The target is Coenzyme PQQ synthesis D from Caldicellulosiruptor.

Target sequence: MFKKNEFINVRQETEEEYIFFNTKTGETFLLNDIGYIIFECALKSMSMSDLVKNVCQKTNDDIEVANKTIENFIKILLEKNILIQGDTKE

Starting nanobody, numbered sequentially along the chain: QVQLQESGGGLVQAGGSLRLSCAASGTIDSIIKMGWYRQAPGKERELVAGIKSDGRTYYADSVKSRFTISRDNAKNTVYLQMNSLKPEDTAVYYCAADSNKFYLLPYWGQGTQVTVSS

Folding the sequences together gives this model.
Amino acid sequence: MFKKNEFINVRQETEEEYIFFNTKTGETFLLNDIGYIIFECALKSMSMSDLVKNVCQKTNDDIEVANKTIENFIKILLEKNILIQGDTKE
Amino acid sequence: QVQLQESGGGLVQAGGSLRLSCAASGTIDSIIKMGWYRQAPGKERELVAGIKSDGRTYYADSVKSRFTISRDNAKNTVYLQMNSLKPEDTAVYYCAADSNKFYLLPYWGQGTQVTVSS
């Protein structure tokens, strides 16, 4: 569904902090452990509904409560060129 | 909506000390973490030190015991005391402020240059 932008390097700095660096633009972003779970699930999931389900399983959140927050964060990751649209059937 | 102003950078000889400051303004009530990061030419930005709103601090291994992060809550300012500086500490130092409780897309300052001569 989604792919990592090939110019994004990811490095875990601490248990709760991941640095995302864009080697093309020089932009630097920070994700906590929850944001990283969302990012990883985005790379693995076949649909948005699967993505939300997989994130909520890992975080123990209610899907109905968390759905919009997760979707909004995916939109931010696309806007920041951390994720790009992959080959999907959606 | 959050603005960060760094100060205190400069040129110093190896073994010397500098103190960096980062003042936050704007919608600061939402800030849950502040920190210092650095970037040397041709390298990625890396963690130096951070401080959470509850006062917990954390450091990169390369600066542990030499650098100290602290906060003045009355001034919404964080400080980085850098002692026993080495040429490899040469970088632009950036202040960051994080406001997202579940994931962090931080506000960055403009950076302040630290140059350590041998």

All structures and outcomes here are computed predictions, not assay measurements.

## Step 1: positions 103 and 104

Changing the binder's Tyr103 to Arg and Leu104 to Pro brings a predicted loss in complex formation. In the starting CDR3 loop, Tyr103 rests on the target's Asn32, and Leu104 grazes target Leu30 and Leu31. The variant has no reliable placement, so contacts cannot explain the loss.

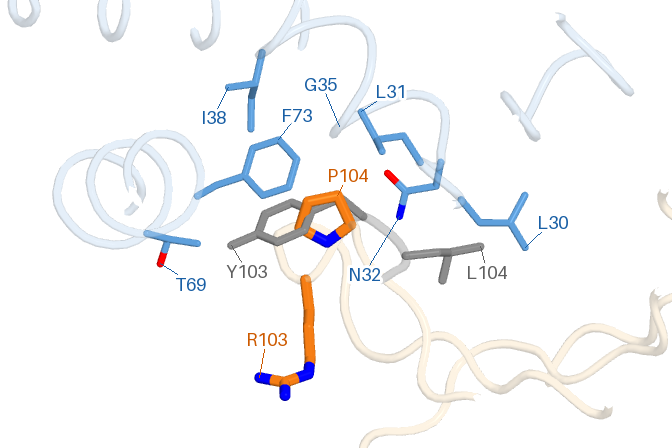
Leu104 to Pro and Tyr103 to Arg, old side chains gray and new ones orange, with target Leu30, Leu31, Asn32 and Phe73 in blue. In every panel, a dashed line is a polar contact in that particular model; a bond that most other predictions lack is treated as absent in the text.

## Step 2: positions 33, 100 and 104

Lys33 to Glu, Asn100 to Asp and Leu104 to Ala are predicted to leave a far poorer binder. Again the complex is uncertain. Lys33, in CDR1, forms a salt bridge with target Glu17, so reversing its charge plausibly turns attraction into repulsion.

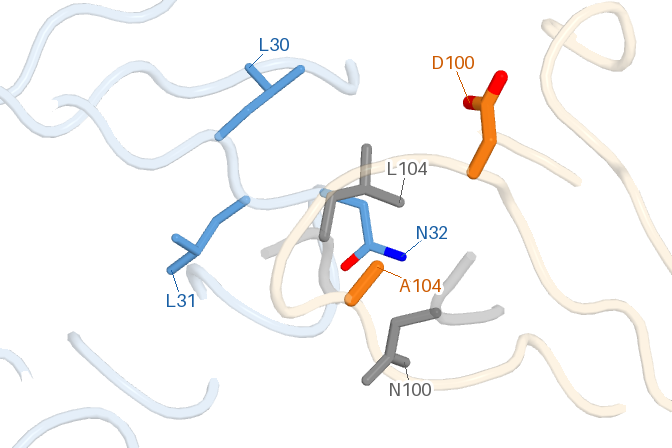
Leu104 to Ala and Asn100 to Asp, with target Leu30, Leu31 and Asn32.

## Step 3: positions 101 and 106

With Lys101 to Arg and Pro106 to Tyr, predicted binding improves greatly, and this becomes the working design. Arg101 loses the lysine's backbone hydrogen bond to target Asn32. Pro106 only lies against target Leu30, whereas Tyr106 packs on Glu17, Leu30, Leu31 and Asn32, hydrogen-bonds to Glu17 and pairs backbones with Leu30. Unlike proline, tyrosine has a backbone NH to offer a strand, which may be central to the gain.

The binder also shifts. Its Lys33 now pairs with target Glu16, while Leu104 and Leu105 lie against the target's helices around Phe73.

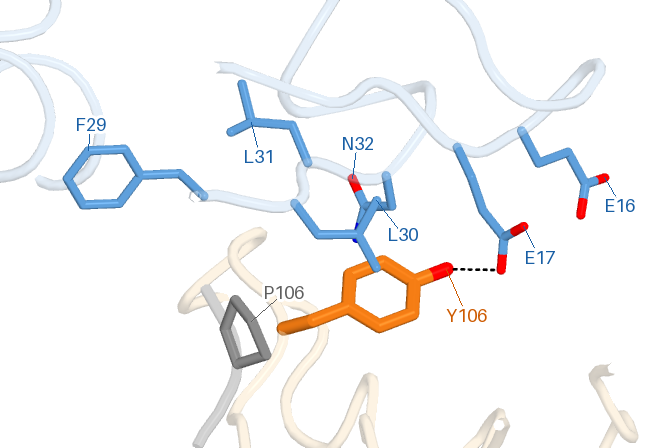
Pro106 to Tyr, with target Glu17, Leu30, Leu31 and Asn32.

## Step 4: positions 103, 104 and 106

I'd call Tyr103 to Trp, Leu104 to Val and Tyr106 to Pro a heavy loser for predicted binding. Trp103 finds target Ile38, Thr69 and Phe73, but Val104 leaves the helices and loses its backbone bond with target Asn32. Pro106 keeps only the contact with target Leu30. The added aromatic packing apparently cannot replace these anchors.

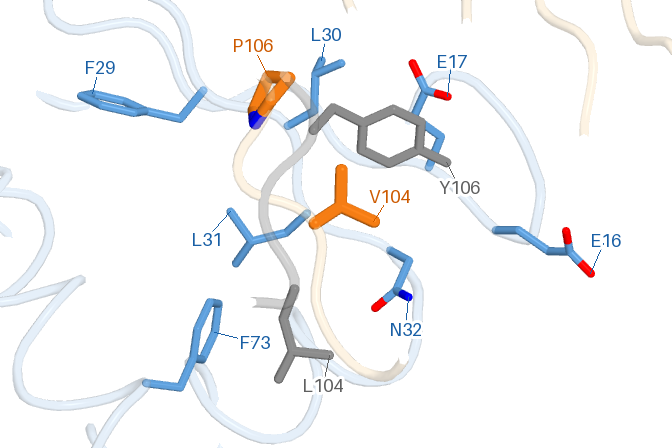
Leu104 to Val and Tyr106 to Pro, with target Glu17, Leu30, Asn32 and Phe73.

## Step 5: positions 98 and 104

Asp98 to Leu and Leu104 to Pro make essentially no difference to predicted complex formation. Leu98 still touches target Asn32, without the aspartate's hydrogen bond. Pro104 retains the backbone bond with Asn32 and the packing on target Ile34, Gly35 and Phe73, so proline seems to fit this pose.

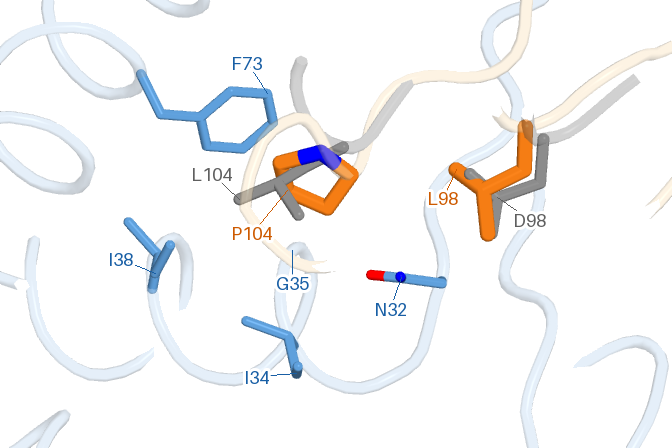
Leu104 to Pro and Asp98 to Leu, with target Asn32, Ile34, Gly35 and Phe73.

## Step 6: positions 33, 58, 96 and 105

Against the working design, Lys33 to Asn, Tyr58 to Arg, Ala96 to Leu and Leu105 to Phe are expected to give a much poorer binder. Neutral Asn33 forfeits the salt bridge to target Glu16, although Arg58, in CDR2, forms one with Glu17. Leu96 hardly reaches target Leu30, and Phe105 adds target Phe29 to its contacts. Lost charge at 33 or crowding at 105 could be responsible.

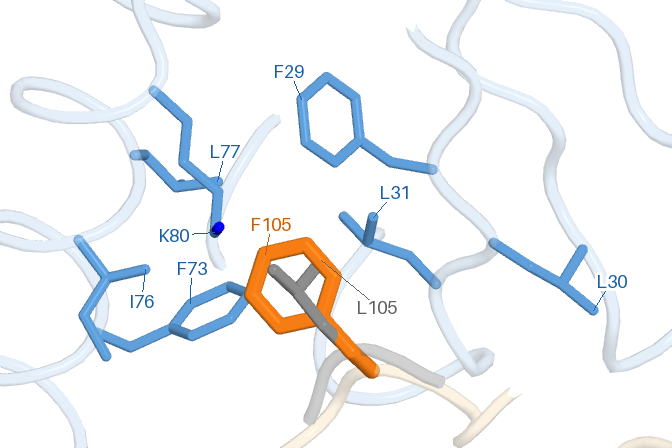
Leu105 to Phe, with target Phe29, Leu31, Phe73, Ile76 and Lys80.

## Step 7: positions 102, 103 and 104

After Phe102 to Tyr, Tyr103 to Arg and Leu104 to Pro, modelled binding holds steady. Tyr102 gains a hydrogen bond to target Asp61, while Arg103 gives up the packing on target Ile76, perhaps an even trade. The edits at 103 and 104 repeat step 1 but are tolerated in this new context.

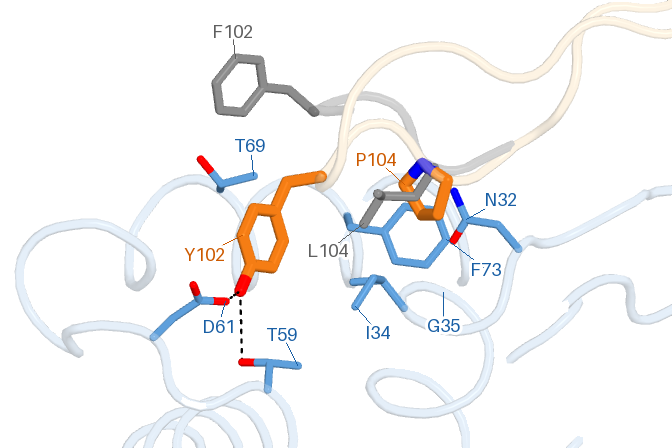
Leu104 to Pro and Phe102 to Tyr, with target Asn32, Asp61, Thr69 and Phe73.

## Step 8: positions 58 and 103

Tyr58 to Ile with Tyr103 to Glu is a predicted loser. Ile58 trades a hydrogen bond to target Glu17 for packing on Thr14. Glu103 makes a backbone bond to target Asn32 but leaves Ile76, a nonpolar neighbour ill suited to a carboxylate.

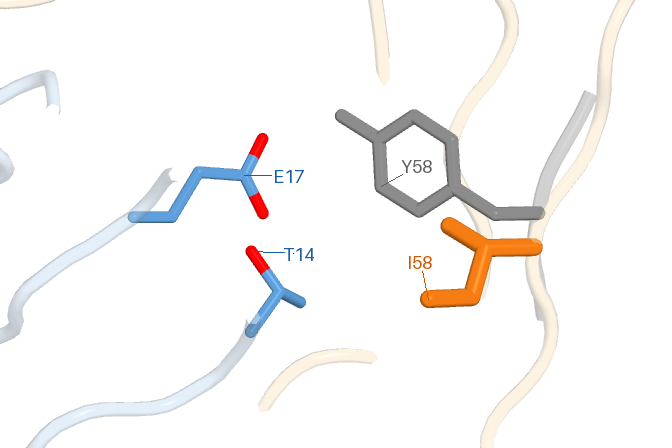
Tyr58 to Ile, with target Thr14 and Glu17.

## Step 9: positions 58, 102 and 104

For Tyr58 to Ile, Phe102 to Tyr and Leu104 to Pro, the computed consequence is no real difference. Ile58 makes the same trade, Tyr102 rests on target Thr69, and Pro104 on target Phe73 and Ile76. This suggests that Glu103 contributed to the previous loss, unless the other edits compensate here.

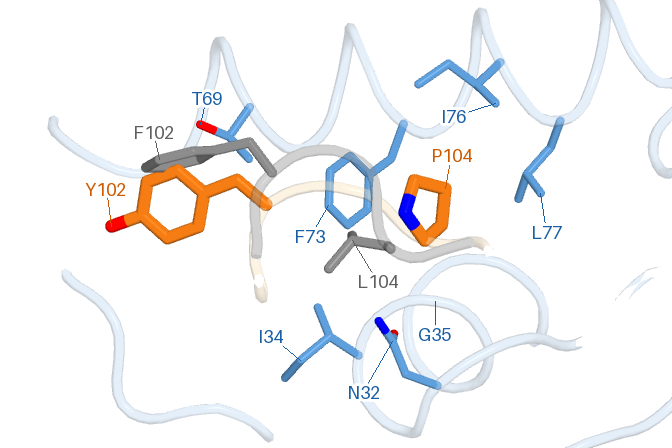
Leu104 to Pro and Phe102 to Tyr, with target Asn32, Thr69, Phe73 and Ile76.

## Step 10: positions 28, 98, 102 and 105

Ile28 to Gly, Asp98 to Leu, Phe102 to Tyr and Leu105 to Met yield a better binder by prediction, and all four enter the working design. Flexible Met105 gains target Phe29 and keeps Leu31 and Phe73, while leaving Ile76 and Lys80. The binder's Tyr103 moves to target Thr69 and makes a backbone bond to Asn32. Gly28 and Tyr102 have no lasting contact, and Leu98 only brushes Asn32. Methionine may fit the hydrophobic patch better, but its effect is not isolated.

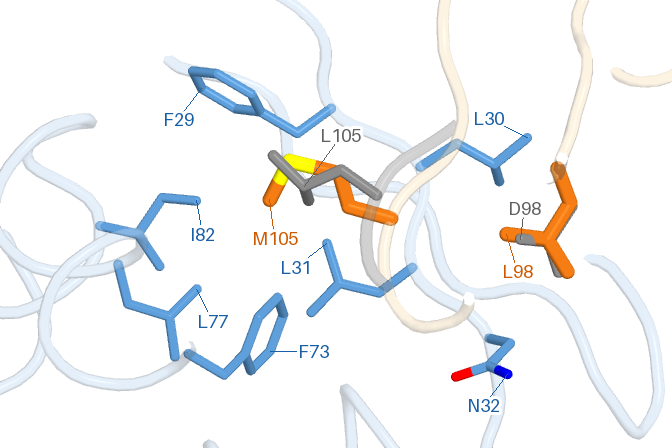
Leu105 to Met and Asp98 to Leu, with target Phe29, Leu31, Asn32 and Phe73.

## Step 11: positions 58, 98 and 104

With Tyr58 to His, Leu98 to Phe and Leu104 to Phe, predicted binding deteriorates. Phe98 packs on target Asn32, and Phe104 extends to Asn32 and Thr69. However, His58 loses the hydrogen bond to target Glu17, and the binder's Tyr103 loses its bond to Asn32. The extra packing may not repay those polar losses.

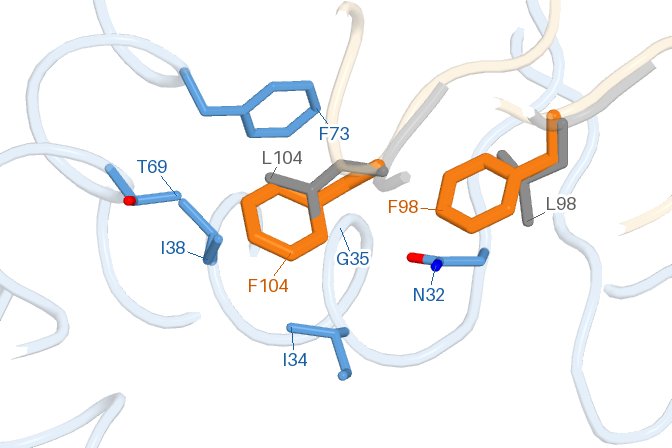
Leu104 to Phe and Leu98 to Phe, with target Asn32, Ile38, Thr69 and Phe73.

## Step 12: positions 100 and 104

I'd call Asn100 to Ser with Leu104 to Pro neutral for predicted binding. Neither residue at 100 engages the target steadily. Pro104 gives up target Ile38 but keeps the Asn32 backbone bond. The binder's Arg101 gains a salt bridge to target Asp61, possibly offsetting contacts lost by Tyr103.

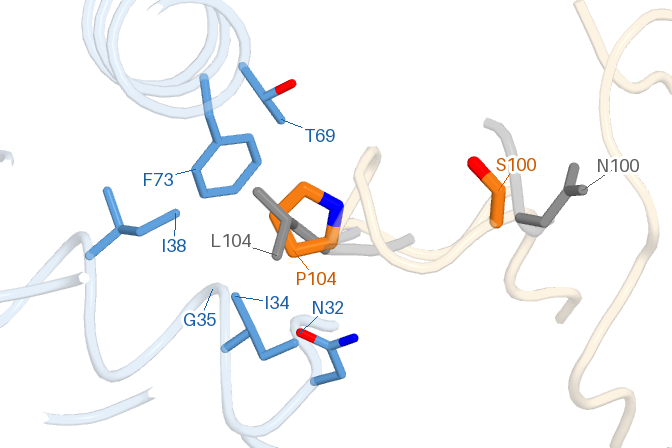
Leu104 to Pro and Asn100 to Ser, with target Asn32, Ile34, Ile38 and Phe73.

## Step 13: positions 58, 98, 103 and 106

Tyr58 to Asp, Leu98 to Tyr, Tyr103 to Thr and Tyr106 to Asp bring a large computed loss. The binder shifts, Asp106 holds none of the tyrosine's contacts, and Asp58 leaves target Glu17 for Thr14. Tyr98 packs on target Asn32, which Thr103 merely skims. Both aspartates replace partners of Glu17, so charge repulsion is a likely contributor.

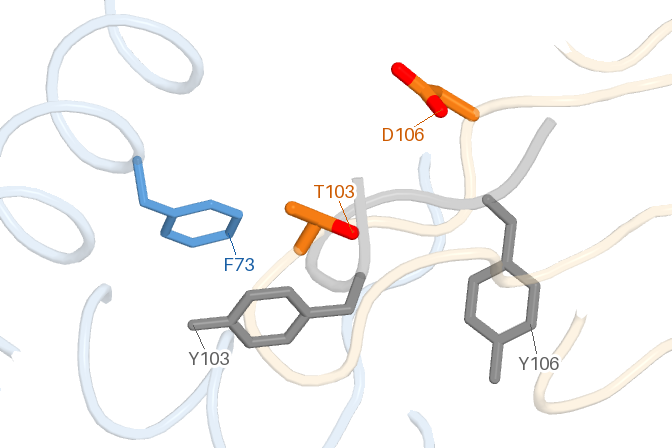
Tyr106 to Asp and Tyr103 to Thr, with target Phe73 and the old binder laid onto the new pose.

## Step 14: positions 33, 96, 104 and 106

Lys33 to Leu, Ala96 to Glu, Leu104 to Phe and Tyr106 to Glu are predicted to leave a far poorer binder. No dependable arrangement emerges. Removing the partner of target Glu16 and the aromatic anchor on Leu30, while adding two acids, probably works against this acidic and nonpolar surface.

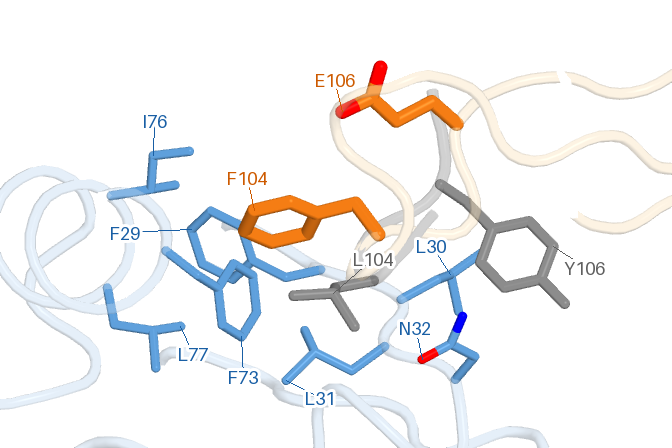
Leu104 to Phe and Tyr106 to Glu, with target Leu30, Leu31, Asn32 and Phe73.

## Step 15: positions 96 and 104

After Ala96 to Pro and Leu104 to Trp, modelled binding declines. Pro96 packs on target Leu30, and Trp104 reaches further, to target Thr69 and Ile70. Yet the binder's Tyr103 leaves Thr69, and Tyr106 loses its hydrogen bond to target Glu17. Either the bulky indole or the rigid proline may disturb the loop.

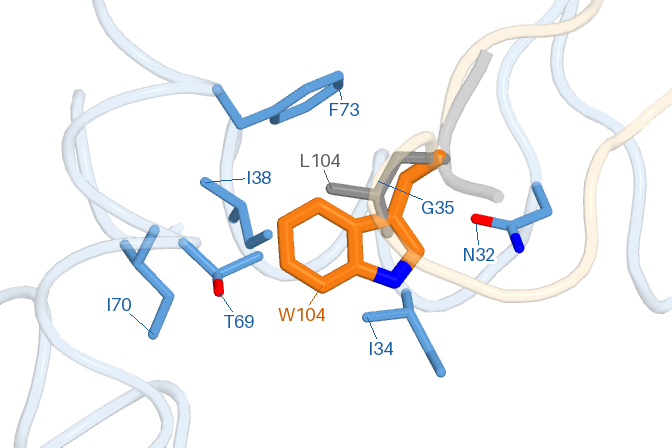
Leu104 to Trp, with target Ile34, Ile38, Thr69, Ile70 and Phe73.

## Step 16: positions 99, 103 and 104

Ser99 to Leu, Tyr103 to Arg and Leu104 to Pro together are a predicted winner, and are kept. Leu99 and Arg103 make no steady contact, while Pro104 preserves the backbone bond with target Asn32 and packing on Ile34, Gly35 and Phe73. The binder's Arg101 takes over Tyr103's bond to Asn32 and joins Tyr102 against Ile34. The gain may therefore come from a reshaped loop.

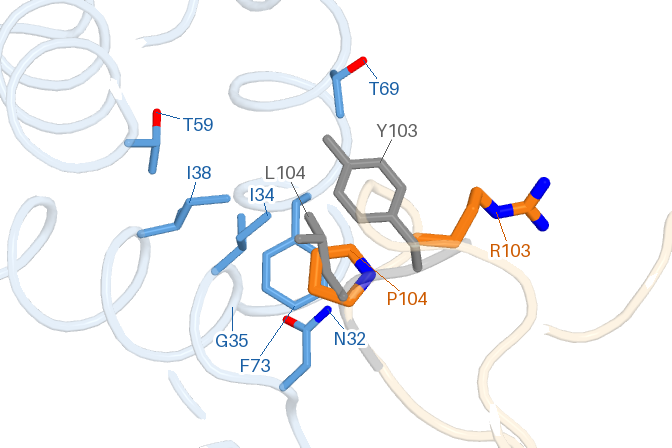
Leu104 to Pro and Tyr103 to Arg, with target Asn32, Ile34, Gly35 and Phe73.

## What the target asks of a binder

The best design combines steps 3, 10 and 16 and is predicted to bind far better than the start.

Final sequence: QVQLQESGGGLVQAGGSLRLSCAASGTGDSIIKMGWYRQAPGKERELVAGIKSDGRTYYADSVKSRFTISRDNAKNTVYLQMNSLKPEDTAVYYCAALLNRYRPMYYWGQGTQVTVSS

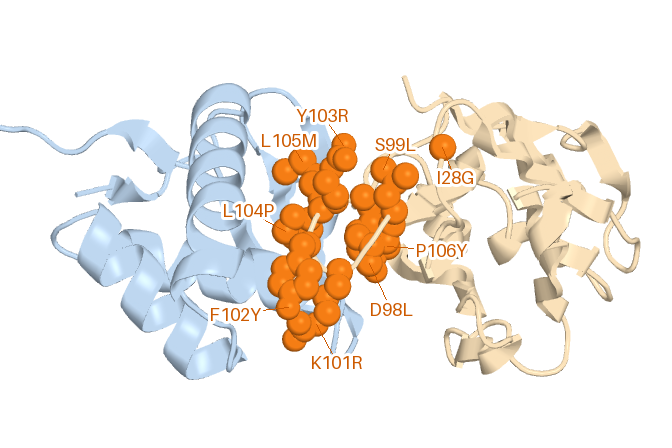
The final complex, with the target pale blue, the binder pale orange and side chains that differ from the start as orange spheres.

The predictions favor a CDR3 that pairs its backbone with target Leu30 and Asn32. Tyrosine at binder position 106 appears central, combining that pairing with packing and a hydrogen bond to target Glu17; every variant replacing it loses heavily, though always alongside other edits. Position 104 suits leucine or proline against target Ile34, Gly35 and Phe73, and 105 suits methionine or leucine against Leu31 and Phe73.

Target Glu16 and Glu17 favor positive charges and hydrogen-bond donors, supplied by the binder's Lys33, Lys52, Tyr37 and Tyr58. The unedited framework adds a salt bridge from Glu44 to target Arg11, and backbone bonds to Arg11, Glu13 and Thr28.

The predictions argue against removing Lys33, placing acids near the target's glutamates, or putting large aromatics at 104 and 105, where additional contacts accompany weaker modelled binding.